# Minibinder substitutions against a deoxycytidylate deaminase

The target was deoxycytidylate deaminase from Phenylobacterium sp.

Target sequence: MQTFSPTWSRRFLRLALEVASWSKDPKGGVGAVLVDERKRVVGLGFNGFPDRIPDDPALLADPEAKLPRMIHAEVNAVLNATRSVHGAALFTTLTPCAECAKLIIQAGVAQVYRLPHPQHRHQRWGPSFDLAAQILGEAGVPITTVELTEAD

Starting binder: SEEEELAGMLEPHNLVRDYLLVKQAEARRRRRAGQASPAEDRMNRRLARYLRRLRRRYDEKRRRQ

The predicted pose of the binder on its target:
């Protein structure tokens, strides 16, 4: 398995941030980019409602309506893929949840790169992030935190 | 160096461009079949806009050399 250099990891995470900015989620979007071993993008996606469900502001503003309808960025990245994602690296702006960790493993994704958690998210969501990391670790899928620098 | 920085600005563009070309071809095929997806079309337009922004920044920096 070939790892990505910090320079390349930051490049793909900046693309994932651009993709995240397209999300309508008022709590902040998540972006995901799948890249093959030859550094070619094979898929990308952001969290959102299914394409055929309108982005109704009332549904987006209500967590009890929003969350059941939301498709995660990682899932959309796989669904938007143009080629097999087996052996690919996932670059994501937020740590996958446990459900996405299972899908990442089953799709054959070989490694995950992510941005650091915001401090407030770590305090509230740390156990959920830890479970996802544990599940990825059980399958031998490394997860690497990448710091973005001003030089990039 | 400036040359290395300029090359680095364009490399992500080239690696994403092939993905976009495939997605645009898929979108054209779906439209011909009466199965167009407005959400897919919007995503492809956003990605194309992003690539144009990267290319403009590259061209602008190159002129300043």
């Amino acid at each position: 398995m070939q790892t990505f250099s910090p320079t390349w990891s930051r490049r793909f995470l900046r693309l994932a941030l651009e993709v995240a900015s397209w999300s309508k989620d008022p709590k902040g979007g998540v972006g995901a980019v799948l890249v093959d071993e030859r550094k070619r993008v094979v898929g990308l996606g952001f969290n959102g409602f299914p394409d055929r469900i309108p982005d109704d502001p009332a549904l987006l503003a209500d967590p009890e309506a929003k969350l059941p309808r939301m498709i995660h960025a990682e899932v959309n990245a796989v669904l938007n893929a143009t080629r097999s994602v087996h052996g690919a690296a996932l670059f994501t702006t937020l740590t996958p949840c446990a459900e996405c960790a299972k899908l990442i493993i089953q799709a054959g994704v070989a490694q995950v790169y992510r941005l650091p958690h915001p401090q407030h998210r770590h305090q509230r969501w740390g156990p959920s992030f830890d479970l996802a990391a544990q599940i990825l670790g059980e399958a031998g899928v490394p997860i690497t935190t990448v710091e973005l620098t001003e030089a990039d | 160096s400036e040359e290395e920085e300029l090359a680095g600005m364009l490399e992500p563009h080239n690696l994403v461009r092939d993905y976009l070309l495939v997605k645009q071809a898929e979108a054209r095929r779906r439209r011909r079949a009466g199965q167009a997806s407005p959400a897919e079309d919007r995503m492809n337009r956003r990605l194309a806009r992003y690539l144009r922004r990267l290319r403009r920044r590259y061209d602008e920096k190159r002129r300043r050399q």

Every structure and effect described here came from computer prediction, and none was checked by experiment.

## Binder helix 2 and the target's W22, L44 and D51

M43F made predicted binding much weaker than in the starting design, the first incumbent. The binder's M43, in helix 2, had rested against the target's W22 and L44, a hydrophobic surface well suited to a flexible methionine. The variant could not be placed reliably on the target, so there were no trustworthy contacts to explain the loss.

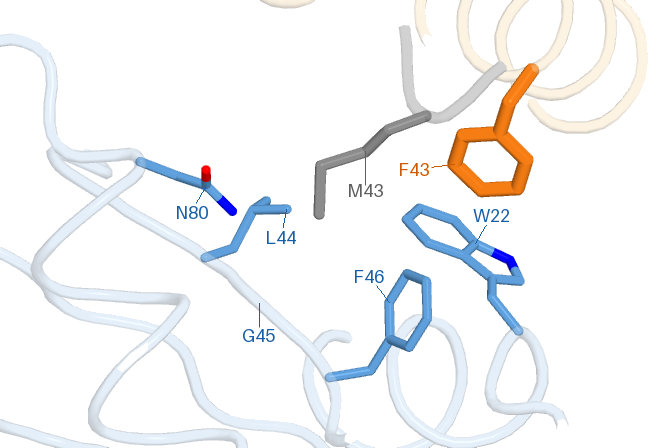
M43F overlaid on the earlier pose near the target's W22, L44 and F46, with the old side chain gray, the new one orange and target residues blue. Only one of the repeated predictions is pictured each time, with dashes for its possible hydrogen bonds; some don't hold up in repeat predictions, and the text doesn't count them.

With M43P, predicted affinity decreased sharply. The proline touched the target's F46 in place of W22 and L44, the binder shifted, and its Y19 lost a hydrogen bond to the backbone of target N80. Proline lacks the backbone NH that a helix needs, so it probably distorted helix 2.

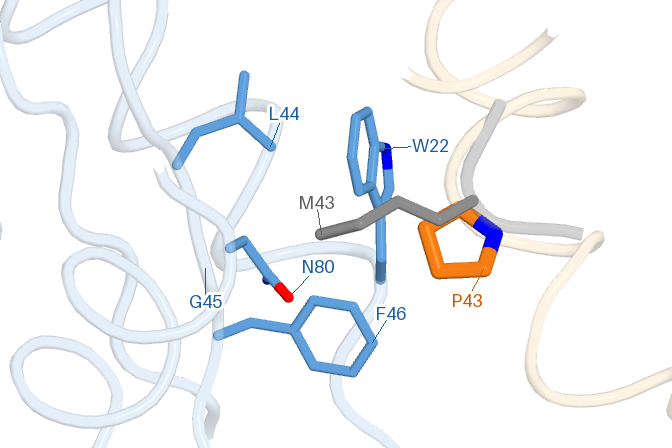
M43P with the target's W22, L44 and F46.

A39D weakened predicted binding. The binder's A39, also in helix 2, lay against D51 in a target loop. Aspartate kept that contact but brought like charges together, and their repulsion was the likely cost.

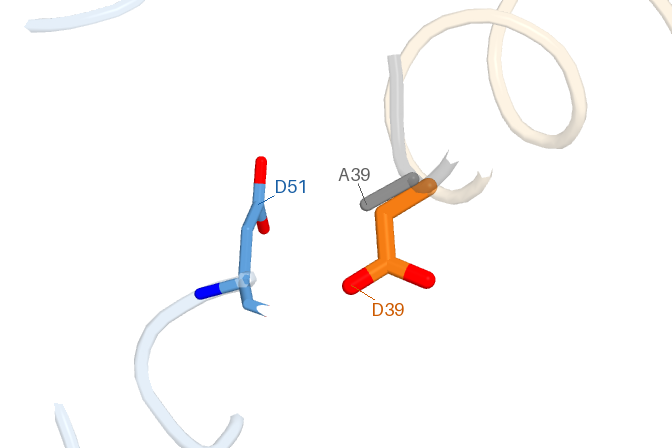
A39D with the target's D51.

## The target's helical surfaces at W8 and from L15 to W22

E11D left predicted affinity about the same. In binder helix 1, E11 had leaned on the target's W8, whereas the shorter aspartate made no lasting contact. That particular touch apparently contributed little.

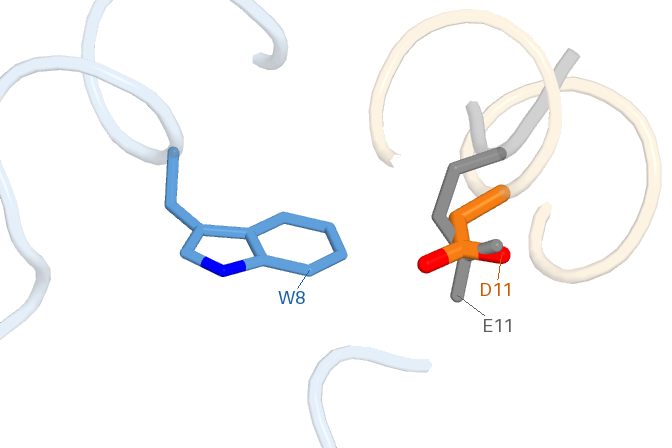
E11D with the target's W8.

Predicted binding was weaker with R46F. Both the arginine and the phenylalanine at this helix 2 position lay against the target's W22, so the contacts did not explain the decrease. Pairing the tryptophan with another aromatic ring brought no advantage here.

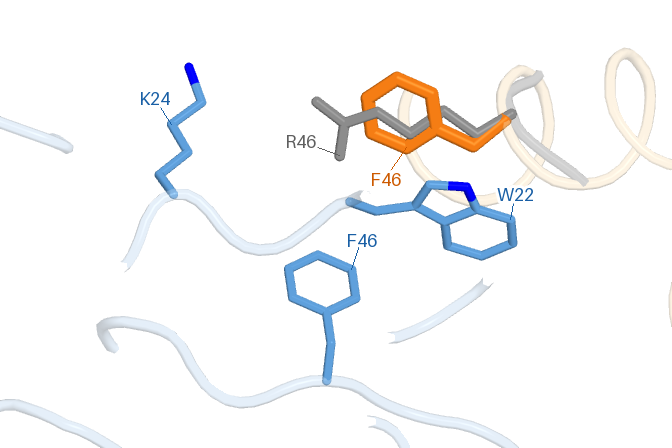
R46F with the target's W22, K24 and F46.

Y50R caused a large decrease in predicted affinity. The binder's Y50, further along helix 2, had covered the target's L15 and E18, and the variant yielded no dependable binding arrangement. Although arginine can pair with glutamate, it may have been a poor replacement for a flat ring lying over leucine.

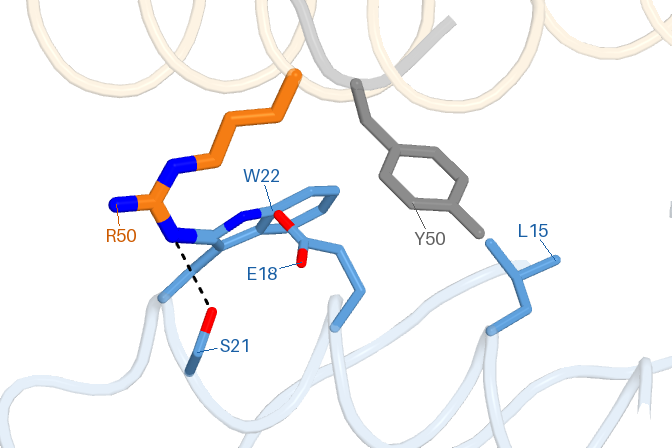
Y50R with the target's L15, E18, S21 and W22.

M9E made predicted binding stronger, and this variant became the incumbent. Neither methionine nor glutamate at this helix 1 position held a consistent contact with the target, so direct contacts did not account for the gain. An added negative charge might suit the nearby arginines and lysines of the target, but that is only an inference.

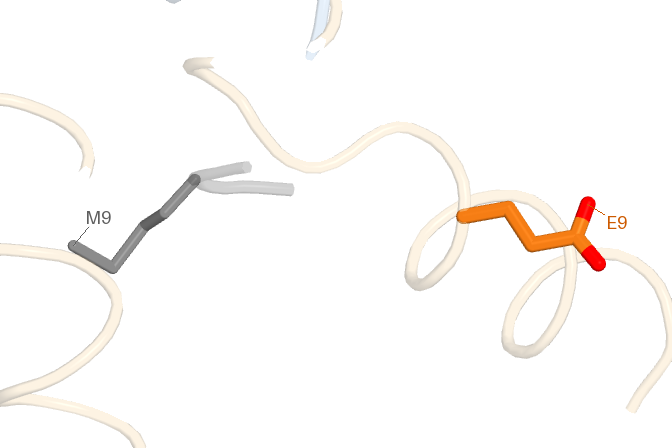
M9E with the old binder overlaid on the new pose and no target residue near enough to draw.

Against the new incumbent, Y50P made predicted binding much weaker. It removed the ring that covered the target's L15 and E18, and again no convincing complex emerged. Losing that surface and putting proline within a helix could both have contributed.

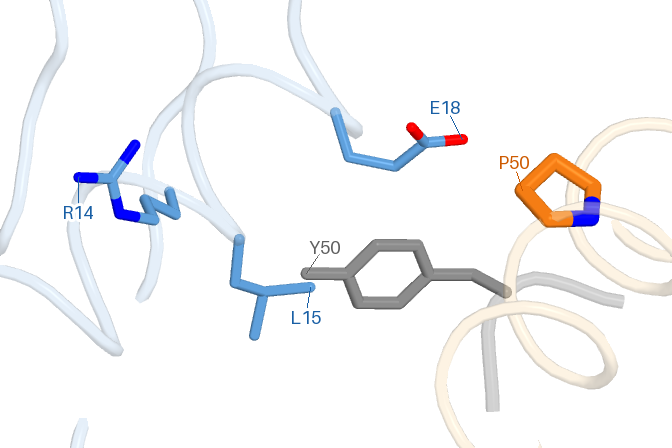
Y50P overlaid on the earlier pose near the target's R14, L15 and E18.

Predicted affinity hardly moved with R46N, so the substitution was not kept. In the incumbent, R46 both touched the target's W22 and hydrogen-bonded to its backbone, and asparagine retained only the touch. Elsewhere, binder E9 gained a salt bridge to target R11, while binder R42 came close to the like-charged target K24. These changes may have offset one another, but arginine did not appear essential at position 46.

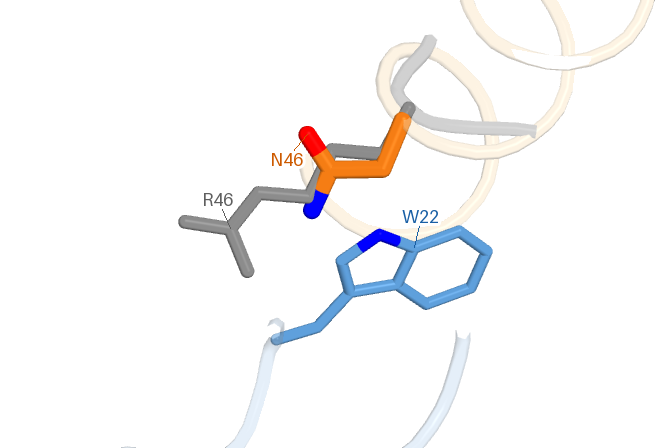
R46N with the target's W22.

M43F, now made on the incumbent carrying E9, left predicted binding essentially unchanged and was not adopted. The phenylalanine kept methionine's contacts with the target's W22 and L44 and also reached its F46. The site could therefore accommodate a ring, and the earlier large loss seems to have depended on the background or on uncertainty in the prediction.

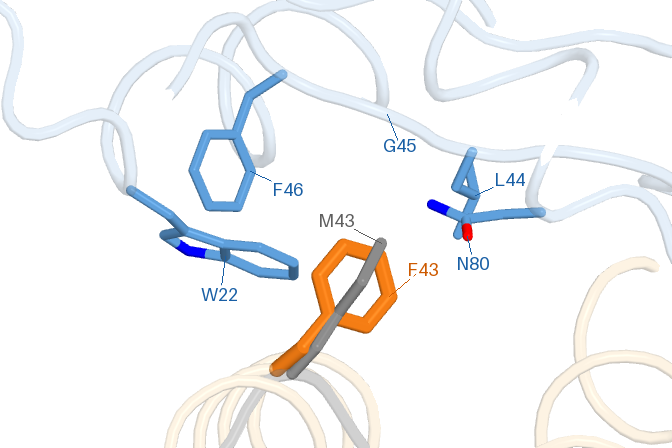
M43F in the E9 background with the target's W22, L44 and F46.

## Binder helix 1 near the target's W8

L10K had no appreciable effect on predicted affinity. The binder's L10 only grazed the target's W8, R38, K39 and R40, and lysine formed no persistent contact. With so little interaction to lose, even a positive charge was tolerated near this basic loop.

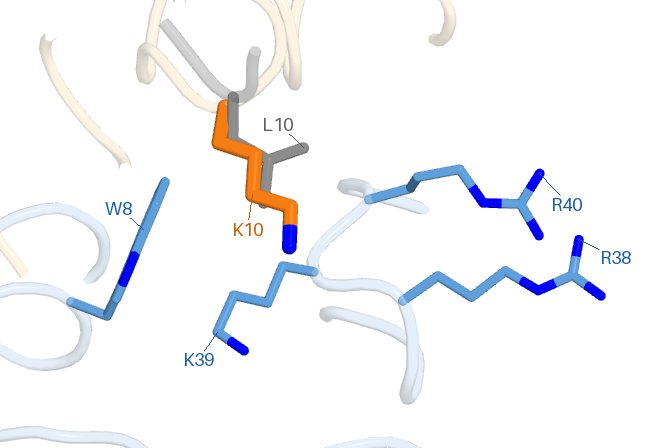
L10K with the target's W8, R38, K39 and R40.

With A7H, predicted binding also stayed about level. The binder's A7 had just brushed the target's W8, while histidine did not settle against the target at all. Binder L15 lost its contact with target F12 at no evident cost. The incumbent remained the M9E design.

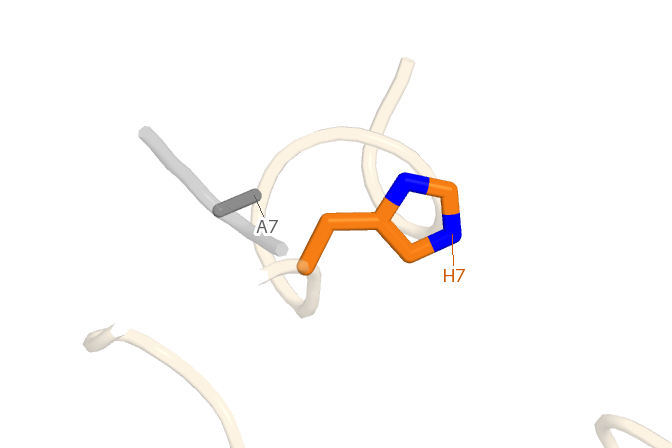
A7H with the old binder overlaid on the new pose and no target residue near enough to draw.

## The target's V41–L44 strand and its L15, E18 and T82

Predicted affinity decreased steeply with Y19H. From helix 1, the binder's Y19 had stretched across the target's V41, V42, G43, L44 and T82 and hydrogen-bonded to the backbone of N80. Histidine lost the V42 contact and bonded to T82 instead of N80. Its smaller, more polar ring probably covered this largely hydrophobic surface less well, and the replacement hydrogen bond did not compensate.

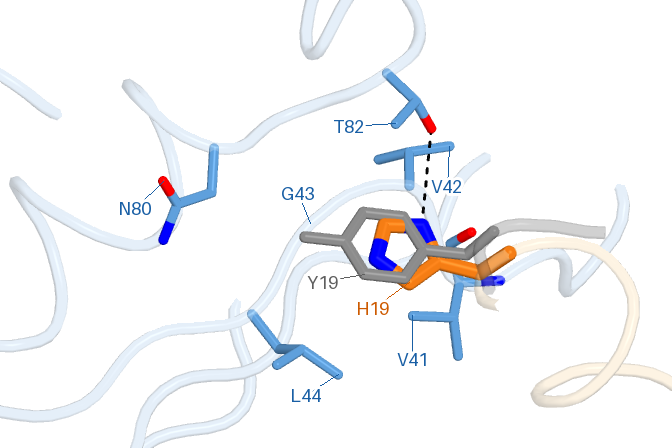
Y19H with the target's V41, V42, G43, L44, N80 and T82.

V22S made little difference to predicted binding. The binder's V22, one helical turn beyond Y19, touched the target's T82, and serine did the same. A small polar side chain was apparently acceptable beside this threonine.

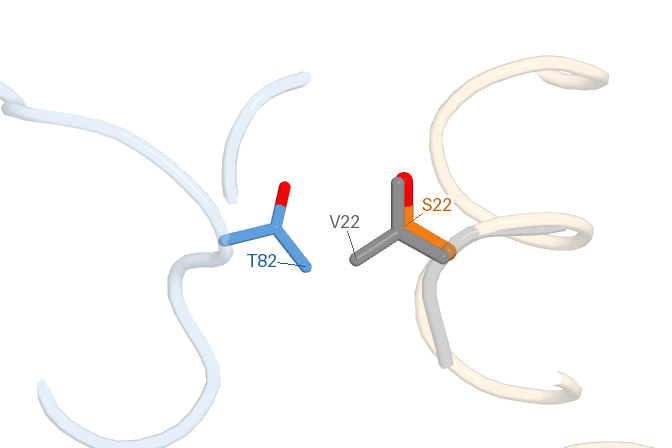
V22S with the target's T82.

Y50W decreased predicted affinity, though less severely than arginine or proline had at this binder position. Tryptophan still lay over the target's L15 and E18, so no missing contact explained the result. Taken together, the substitutions suggested that an aromatic ring helps here and that tyrosine's size or hydroxyl suits the site better than the bulkier indole.

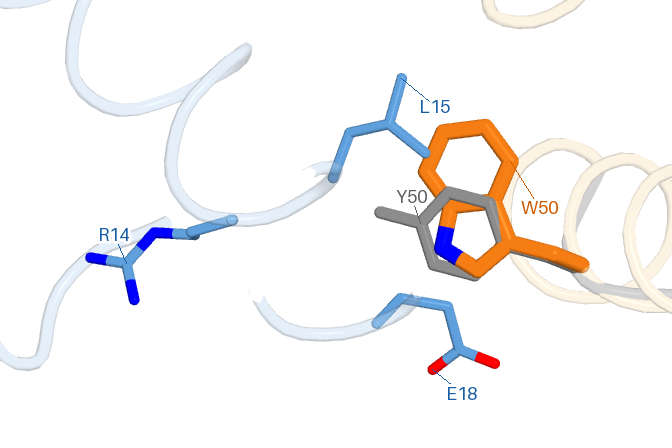
Y50W with the target's R14, L15 and E18.

Predicted binding was similar to the incumbent's with V22A. Alanine still reached the target's T82. Like the serine variant, this suggested that valine's branched side chain added little, and V22 stayed in place.

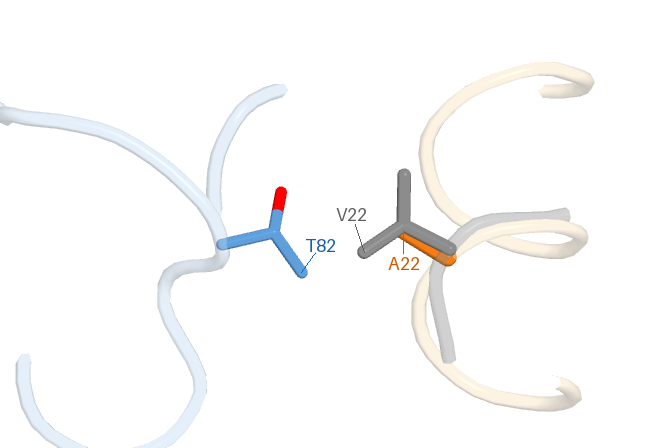
V22A with the target's T82.

## The target helix bearing W8, R11 and F12

L10F gave weaker predicted binding. Phenylalanine made a firmer contact with the target's W8, replacing leucine's glancing touches with W8 and the R38–R40 loop. The contacts offered no clear reason for the decrease, and a closer approach to W8 was evidently not sufficient to help.

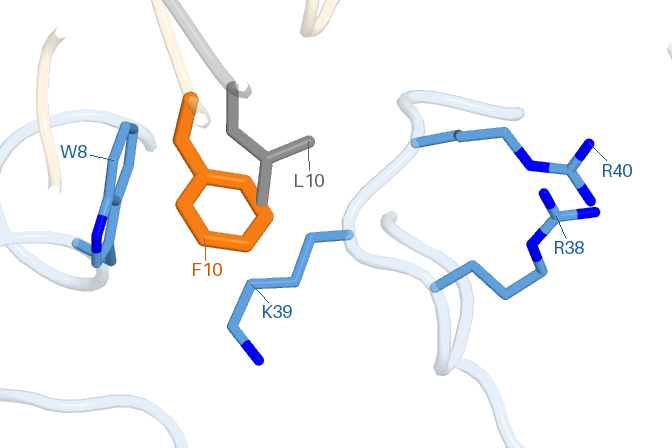
L10F with the target's W8, R38, K39 and R40.

With P12F, predicted affinity increased greatly, and the variant replaced the incumbent. The binder's P12 had touched target R11 in the starting design but had no stable contact in the M9E design. Phenylalanine nestled against the target's W8, R11 and F12, where aromatic rings and the long arginine side chain offer a good surface for another ring. Removing proline may also have steadied helix 1.

The surrounding contacts changed too. Binder E5 gained a backbone hydrogen bond with target R11, and binder E11 formed a salt bridge with target K39. Meanwhile, binder L15 lost its contact with target F12 and its backbone hydrogen bond with target V41, and binder V16 came away from V41. The gain probably reflected both the new aromatic contacts and this local rearrangement.

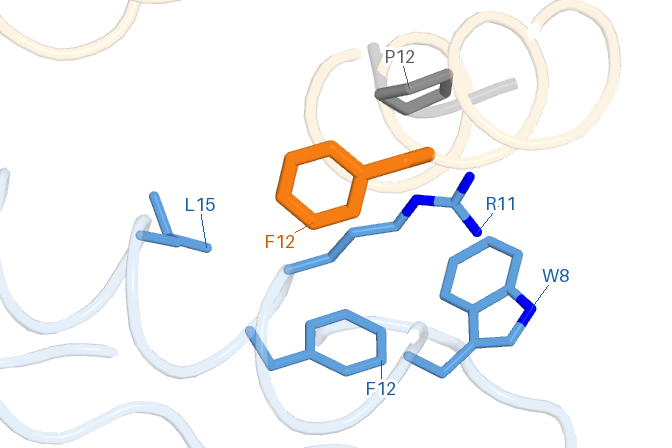
P12F with the target's W8, R11, F12 and L15.

## The interface as a whole

The best design carried M9E+P12F. Its predicted binding was much stronger than that of the starting design, and its interface was modelled with confidence.

Final binder: SEEEELAGELEFHNLVRDYLLVKQAEARRRRRAGQASPAEDRMNRRLARYLRRLRRRYDEKRRRQ

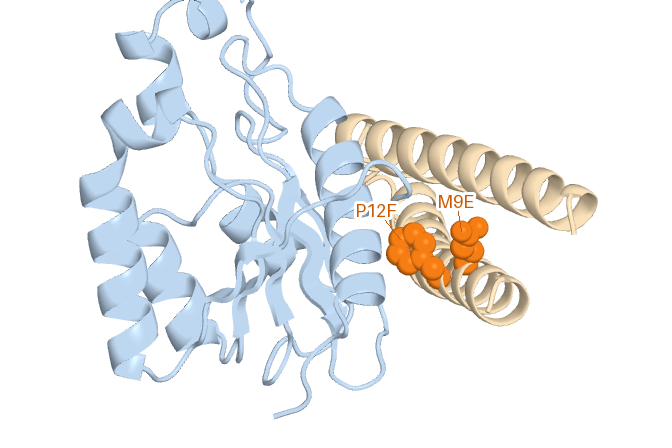
The whole final complex, with the target pale blue, the binder pale orange and the side chains that differ from the start as orange spheres.

The predictions favored three aromatic anchors on the binder: F12 against the target's W8, R11 and F12, Y19 across its V41–L44 strand and T82, and Y50 over its L15 and E18. Tyrosine outperformed every replacement tried at 19 and 50. Position 43 suited a sizeable hydrophobic side chain facing target W22 and L44, with methionine the more consistent choice than phenylalanine. Binder L15 and L47 added hydrophobic contacts and R53 formed a salt bridge with target E18, although these positions were never varied.

Away from the anchors, the predictions favored glutamate over methionine at binder position 9, for reasons that remained unclear, and a small neutral residue over aspartate at 39, opposite target D51. They tolerated histidine at 7, lysine at 10, aspartate at 11, serine or alanine at 22 and asparagine at 46. They disfavored proline at 43 or 50, histidine at 19, arginine or tryptophan at 50, and phenylalanine at 10 or 46. Of the places where an aromatic ring was added, only position 12 increased predicted affinity.